# A nanobody against an anti-sigma B factor antagonist

The target was the anti-sigma B factor antagonist from Gammaproteobacteria.

Target sequence: MNEINNDREVMSFEGDMTIYTAESIKQDLFSEISKKKHIDVDLSDVSEFDTAGFQALIFGKKYASDSGIELRICGASEAVSEVFQLYGMSDVLESHHES

Starting nanobody, numbered sequentially like the target: QVQLQESGGGLVQPGGSLRLSCAASGRTISGHLMSWFRQAPGKEREFVAVALAGGGLAFYADSVQGRFTVSRDDAKNTVYLQMNSLKPEDTAVYYCAIDDLLSGGKSPDYWGQGTQVTVSA

The predicted pose of the binder on its target:
Amino acid sequence: MNEINNDREVMSFEGDMTIYTAESIKQDLFSEISKKKHIDVDLSDVSEFDTAGFQALIFGKKYASDSGIELRICGASEAVSEVFQLYGMSDVLESHHES
Amino acid sequence: QVQLQESGGGLVQPGGSLRLSCAASGRTISGHLMSWFRQAPGKEREFVAVALAGGGLAFYADSVQGRFTVSRDDAKNTVYLQMNSLKPEDTAVYYCAIDDLLSGGKSPDYWGQGTQVTVSA
């Protein structure tokens, strides 16, 4: 694992984040969270995204928060953005401003 | 065919509470993301709450966070919205919705007919 930012790890996903891949995505996210590093997730190359993919990300973000880990989405394709907008969670994709 | 039927709306004073129910038929809600939306007169329909499949996870629009609670009873094929500390700006028709993964998840595929909630000033 390479450190790209001081306390943060970057995970990139591409292709499908759907019912067919959601369990694998969840396992990858949980594995990274267990390392106790903050995570930036780049979804700019995700071409297919459904509500199973959405739920995997949201569960991962919630689990990270409960573990004291910040999981931010630092890039999102249009496929990803459309689903987040539908469920009123576009904020999750937008600003990363520190308080 | 999937049918969603909301109930529990009505007229309530500011600060009051209501509990909405949404009974589904024609399909189990188990495994599906269930959501509530609302539409005030002259406004676009807006997201209120979502209950994720697998139990326990729910998310809310900022305007209702801390006041509304969504829950689901998959055995009864029903989702609920408990609305506390109601405000006049919560006045709207409330809709229950279920996604259909076969449609690619672009919007909820099935909607109830809605139940009116009116919070008098």

All structures and changes in binding described here were computed, not measured.

## CDR2 and its CDR1 neighbor

The A53F/L57R mutant scored far below the starting design, which served as the first reference. In CDR2, the backbone of A53 had hydrogen-bonded to target Q55, and L57 had rested against target F59 and K62. The mutant could not be placed reliably, so its contacts were unknown. Crowding by the ring or repulsion between arginine and target K62 could have been responsible.

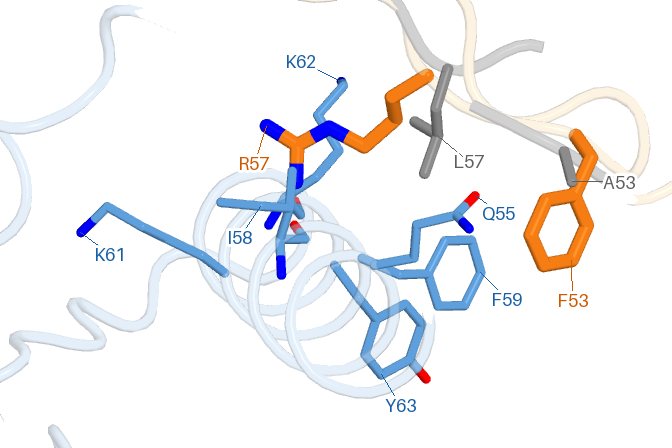
A53F/L57R laid onto the earlier pose near target Q55, F59 and K62, with old side chains gray, new ones orange and target residues blue. Throughout, dashed lines are the polar contacts of just the one model drawn; the discussion ignores those that don't recur across predictions.

L52F was predicted to destabilize the complex. This CDR2 leucine had lain against target Q55 and I58. Phenylalanine kept the position hydrophobic while adding bulk, but the binding geometry became too uncertain to explain the loss.

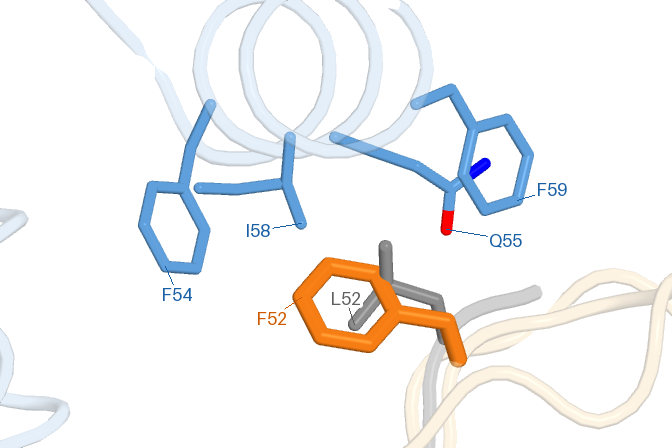
L52F beside target F54, Q55, I58 and F59.

L33A/F59R was predicted to bind worse. L33 in CDR1 had covered target F54, Q55 and Y87, while the binder's F59 in CDR2 had met target I58 and M89. No dependable arrangement emerged. Either shrinking the leucine or bringing a charge to a nonpolar patch might have weakened the packing.

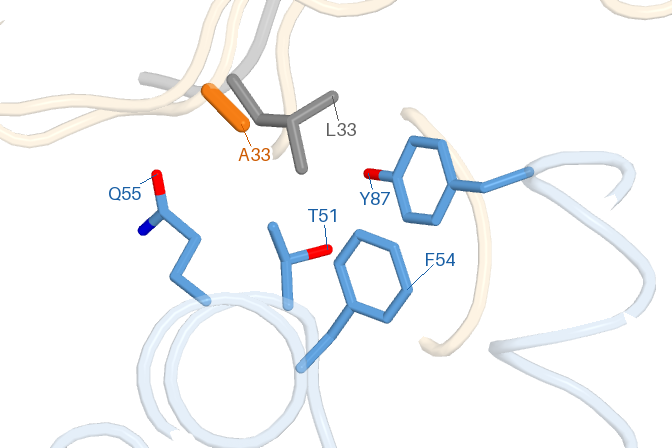
L33A beside target T51, F54, Q55 and Y87.

## The edge of CDR2 and the CDR3 loop

F59Y/L102G scored above the reference and replaced it. Tyrosine preserved the ring's contacts with target I58 and M89. In CDR3, L102 had made no lasting contact, and glycine only grazed target I19 and D50. Removing an idle side chain may have let the loop settle, but the contacts changed little, and neither substitution could be credited alone.

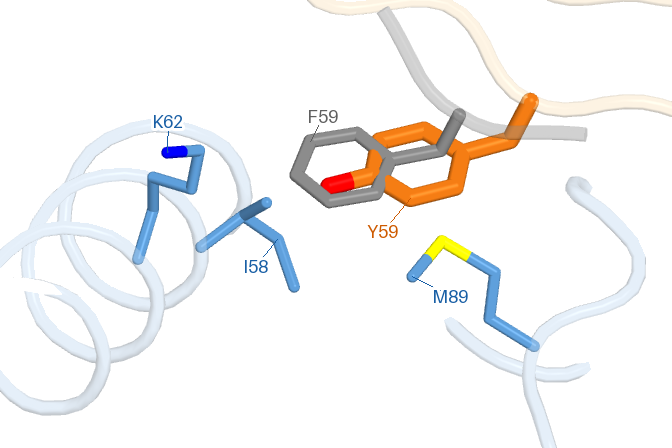
F59Y beside target I58, K62 and M89.

S103N left predicted binding essentially unchanged and was not kept. Neither residue at this CDR3 position engaged the target consistently. Elsewhere, binder G105 gained a backbone hydrogen bond to target T51, binder S35 lost touch with target Y87, and binder D62 approached the similarly charged target D91. These shifts may have offset one another.

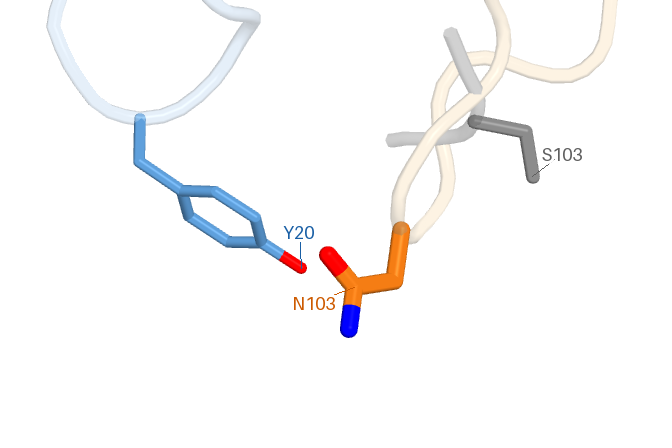
S103N near target Y20, with the old binder laid onto the new pose.

## The face around target F54 and Y87

L52F, now made alongside Y59 and G102, was predicted to stabilize the complex and joined the reference. Leucine had touched target Q55, I58 and F59; phenylalanine kept the first two and reached F54 and M89. Binder L57 also gained target I58, although binder D62 moved near target D91. The ring plausibly filled this hydrophobic surface more fully. Because the same substitution had scored lower earlier, its value apparently depended on the surrounding binder residues.

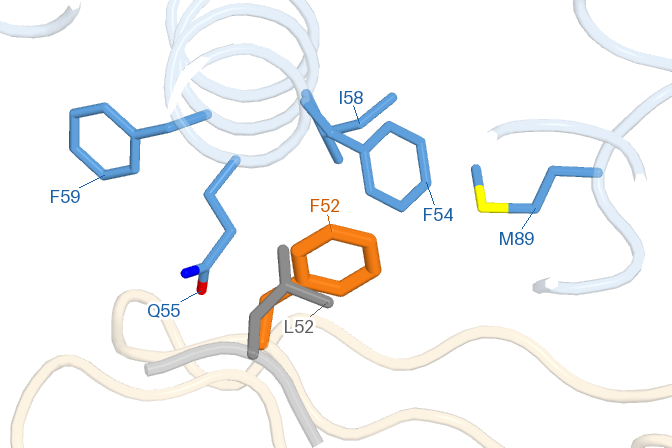
L52F among target F54, Q55, I58, F59 and M89.

F52Y/D99E was predicted to bind far worse. F52 had occupied the patch around target F54, and D99 in CDR3 had hydrogen-bonded to target T51. The mutant's position on the target was unresolved. Although both substitutions were conservative, a buried hydroxyl can lack a partner, and a longer acid can overshoot its hydrogen bond.

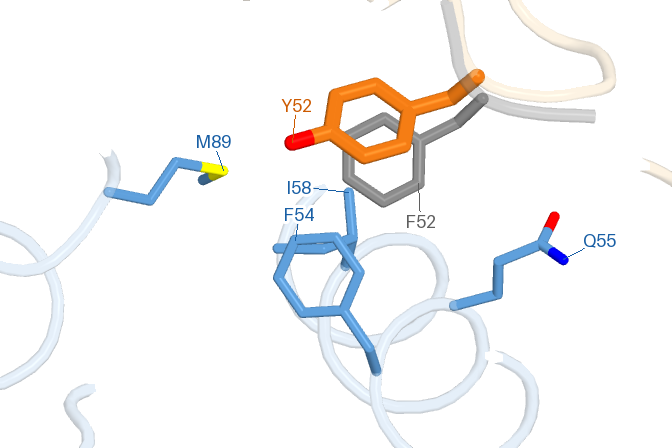
F52Y beside target F54, Q55, I58 and M89.

F52V scored below the reference. Valine touched target Q55 and F59 but gave up F54, I58 and M89. Its short, branched side chain probably could not span the surface that the ring had covered.

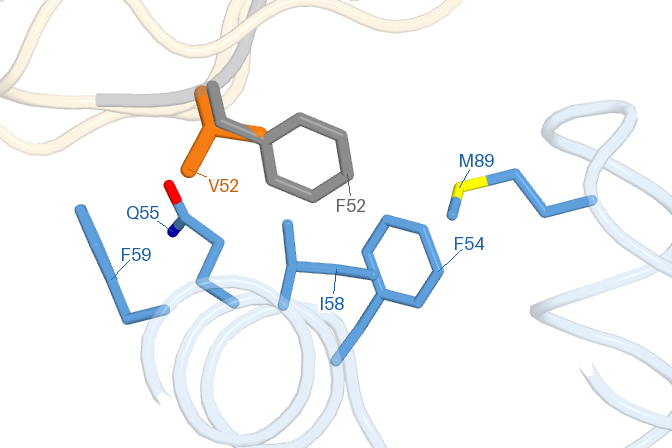
F52V beside target F54, Q55, I58, F59 and M89.

L33E/L101M was predicted to destabilize the complex severely. Binder L33 had nestled against target T51, F54, Q55 and Y87, and L101 in CDR3 against target T51 and A52. No trustworthy model of the complex resulted. Burying glutamate beside aromatic rings would be costly, though methionine's share of the loss was unknown.

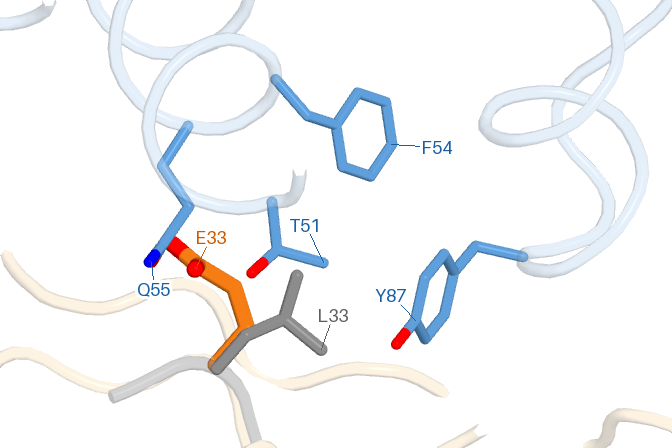
L33E laid onto the earlier pose, near target T51, F54, Q55 and Y87.

F52L/A53N scored far below the reference. Leucine touched target Q55, I58 and F59 but lost F54 and M89, while N53 retained the backbone bond to target Q55. Binder L33 slipped off target F54 and Q55, and a new hydrogen bond from binder D99 to target Y87 evidently did not compensate. The drop exceeded the earlier gain from L52F, suggesting that asparagine also contributed.

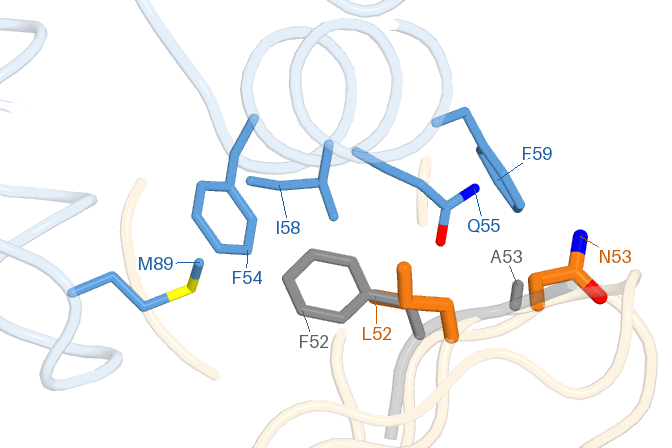
F52L/A53N near target F54, Q55, I58, F59 and M89.

V50W/S107F was predicted to bind much worse. V50 in CDR2 had contacted only target Y87; tryptophan added F54, M89 and a hydrogen bond to the Y87 backbone. In CDR3, S107 had brushed target L86 and Y87, whereas phenylalanine leaned on E82 and L86. Meanwhile, binder F52 lost target F54 and binder L57 lost target I58. The new bulk may have gained its contacts by displacing better ones.

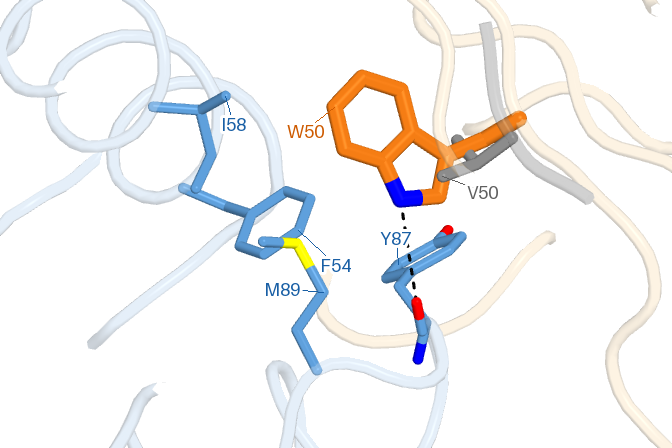
V50W among target F54, I58, Y87 and M89.

## Loop backbones and the base of CDR1

With A53P, the design scored below the reference. Proline still touched target Q55, but the backbone hydrogen bond disappeared, as did the contact between binder L57 and target I58. Proline has no amide hydrogen and restricts the backbone, either of which could explain the missing bond.

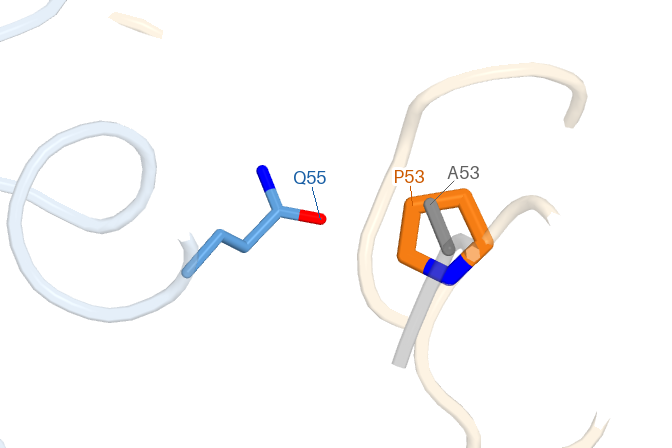
A53P beside target Q55.

G55R/G105L was predicted to destabilize the complex. Position 55 in CDR2 stayed clear of the target with either residue. G105 in CDR3 had formed a backbone-to-backbone hydrogen bond with target T51, whereas leucine made no persistent contact. Glycine permits backbone angles that other residues resist, so either loop may have changed shape.

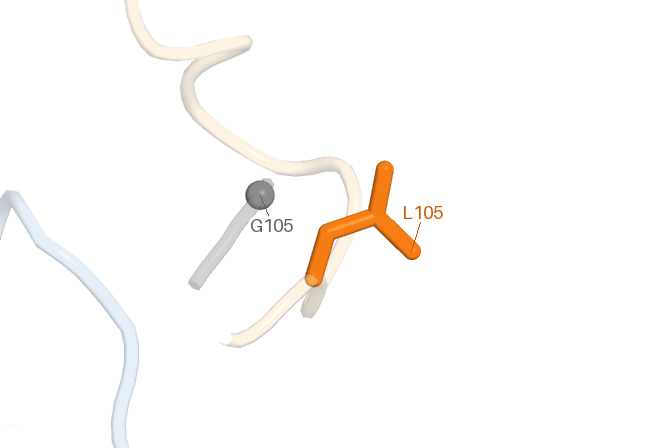
G105L, with no target residue close enough to be drawn.

S35R scored far below the reference. The small CDR1 serine had sat against target Y87, and the mutant could not be positioned with any certainty. A long, charged side chain probably found no room there.

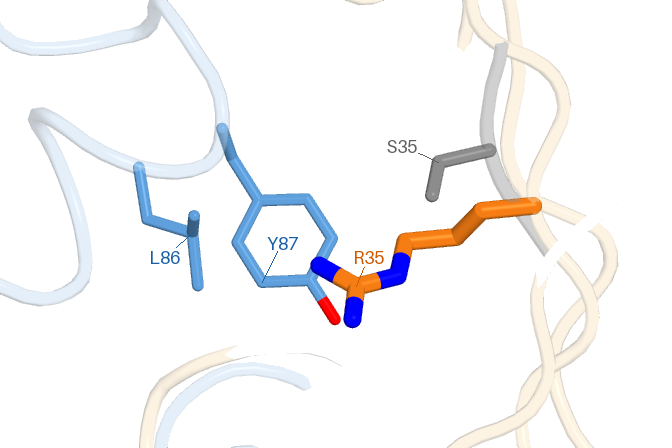
S35R beside target L86 and Y87.

## CDR3 and the surface around target T51

L101V/P108A was predicted to bind better and became the reference. At 101, valine kept target T51 and traded A52 for I19 and D50. P108 had rested on target L86 and Y87, whereas alanine made a backbone hydrogen bond to Y87. Binder F37, in the framework, also reached target Y87, binder K106 gained a backbone bond to target T51, and binder D62 moved away from target D91. Together, the substitutions seemed to reseat CDR3, though their separate effects were untested.

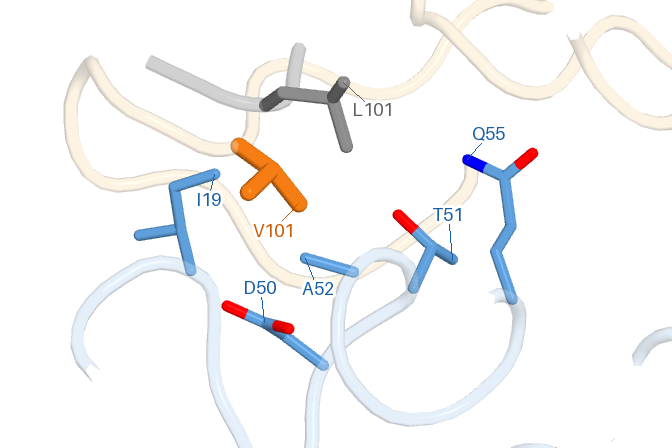
L101V beside target I19, D50, T51, A52 and Q55.

S107P scored below this reference. Serine had only skimmed target T51, L86 and Y87; proline pressed against all three and V83. However, the bond from binder K106 to target T51 vanished, along with the contacts of binder F37 with target Y87 and binder V101 with target D50. Stiffening the loop probably cost more than the local packing returned.

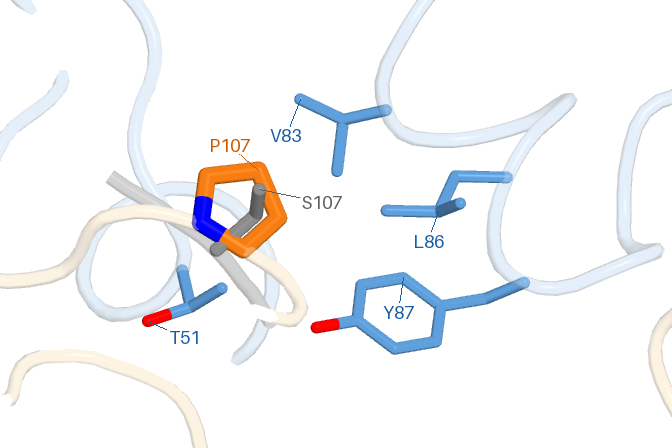
S107P beside target T51, V83, L86 and Y87.

L33K was predicted to destabilize the complex greatly. It removed the leucine's fit against target T51, F54, Q55 and Y87 and left the binding mode uncertain. As a lone substitution, it gave the clearest evidence that this CDR1 site suited a hydrophobic side chain better than a charged one.

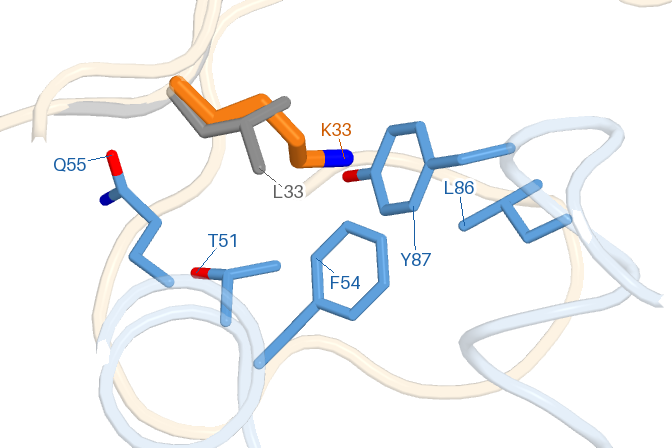
L33K laid onto the earlier pose, near target T51, F54, Q55 and Y87.

G102I was predicted to bind far worse. Glycine had lightly touched target I19 and Y20, while isoleucine met target L86 instead. Binder V101 lost target I19 and D50, and binder S35 lost target Y87. This suggested a rearranged CDR3 and agreed with the earlier gain when L102 was removed alongside F59Y.

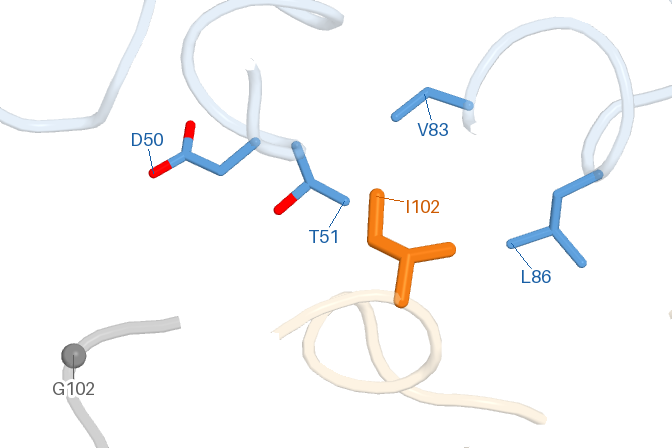
G102I near target D50, T51, V83 and L86, with the old binder laid onto the new pose.

## The whole interface

The best design carried L52F/F59Y/L101V/L102G/P108A. It scored far above the start, and its interface was modelled with confidence.

Final sequence: QVQLQESGGGLVQPGGSLRLSCAASGRTISGHLMSWFRQAPGKEREFVAVAFAGGGLAYYADSVQGRFTVSRDDAKNTVYLQMNSLKPEDTAVYYCAIDDVGSGGKSADYWGQGTQVTVSA

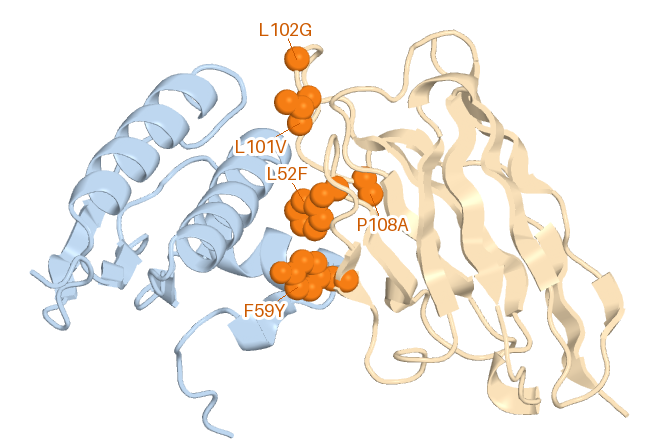
The final complex, with the target pale blue, the binder pale orange and side chains that differ from the start as orange spheres.

The predictions favored hydrophobic cover for target F54, I58 and F59, supplied by binder L33, F52 and L57, with Y59 against target M89. Phenylalanine was preferred at 52, but only once Y59 and G102 were present. Around target Y87, binder S35 and V50 supplied small side chains beside the framework rings F37 and F47.

Polar anchors surrounded this core. The backbones of binder G31 and A53 bonded to target Q55, and that of A108 to target Y87. Binder D99 and the K106 backbone held target T51, while K106 also formed a salt bridge with target E48. In CDR3, the models favored compact residues: V101 and A108 as a pair, and glycine at 102.

The predictions argued against charge at binder positions 33 and 35, proline at 53 or 107, and isoleucine at 102. Less directly, they disfavored added bulk at 50 and 107 together and replacing the glycines at 55 and 105 together. New contacts tended not to help when they came at the expense of existing packing or backbone hydrogen bonds.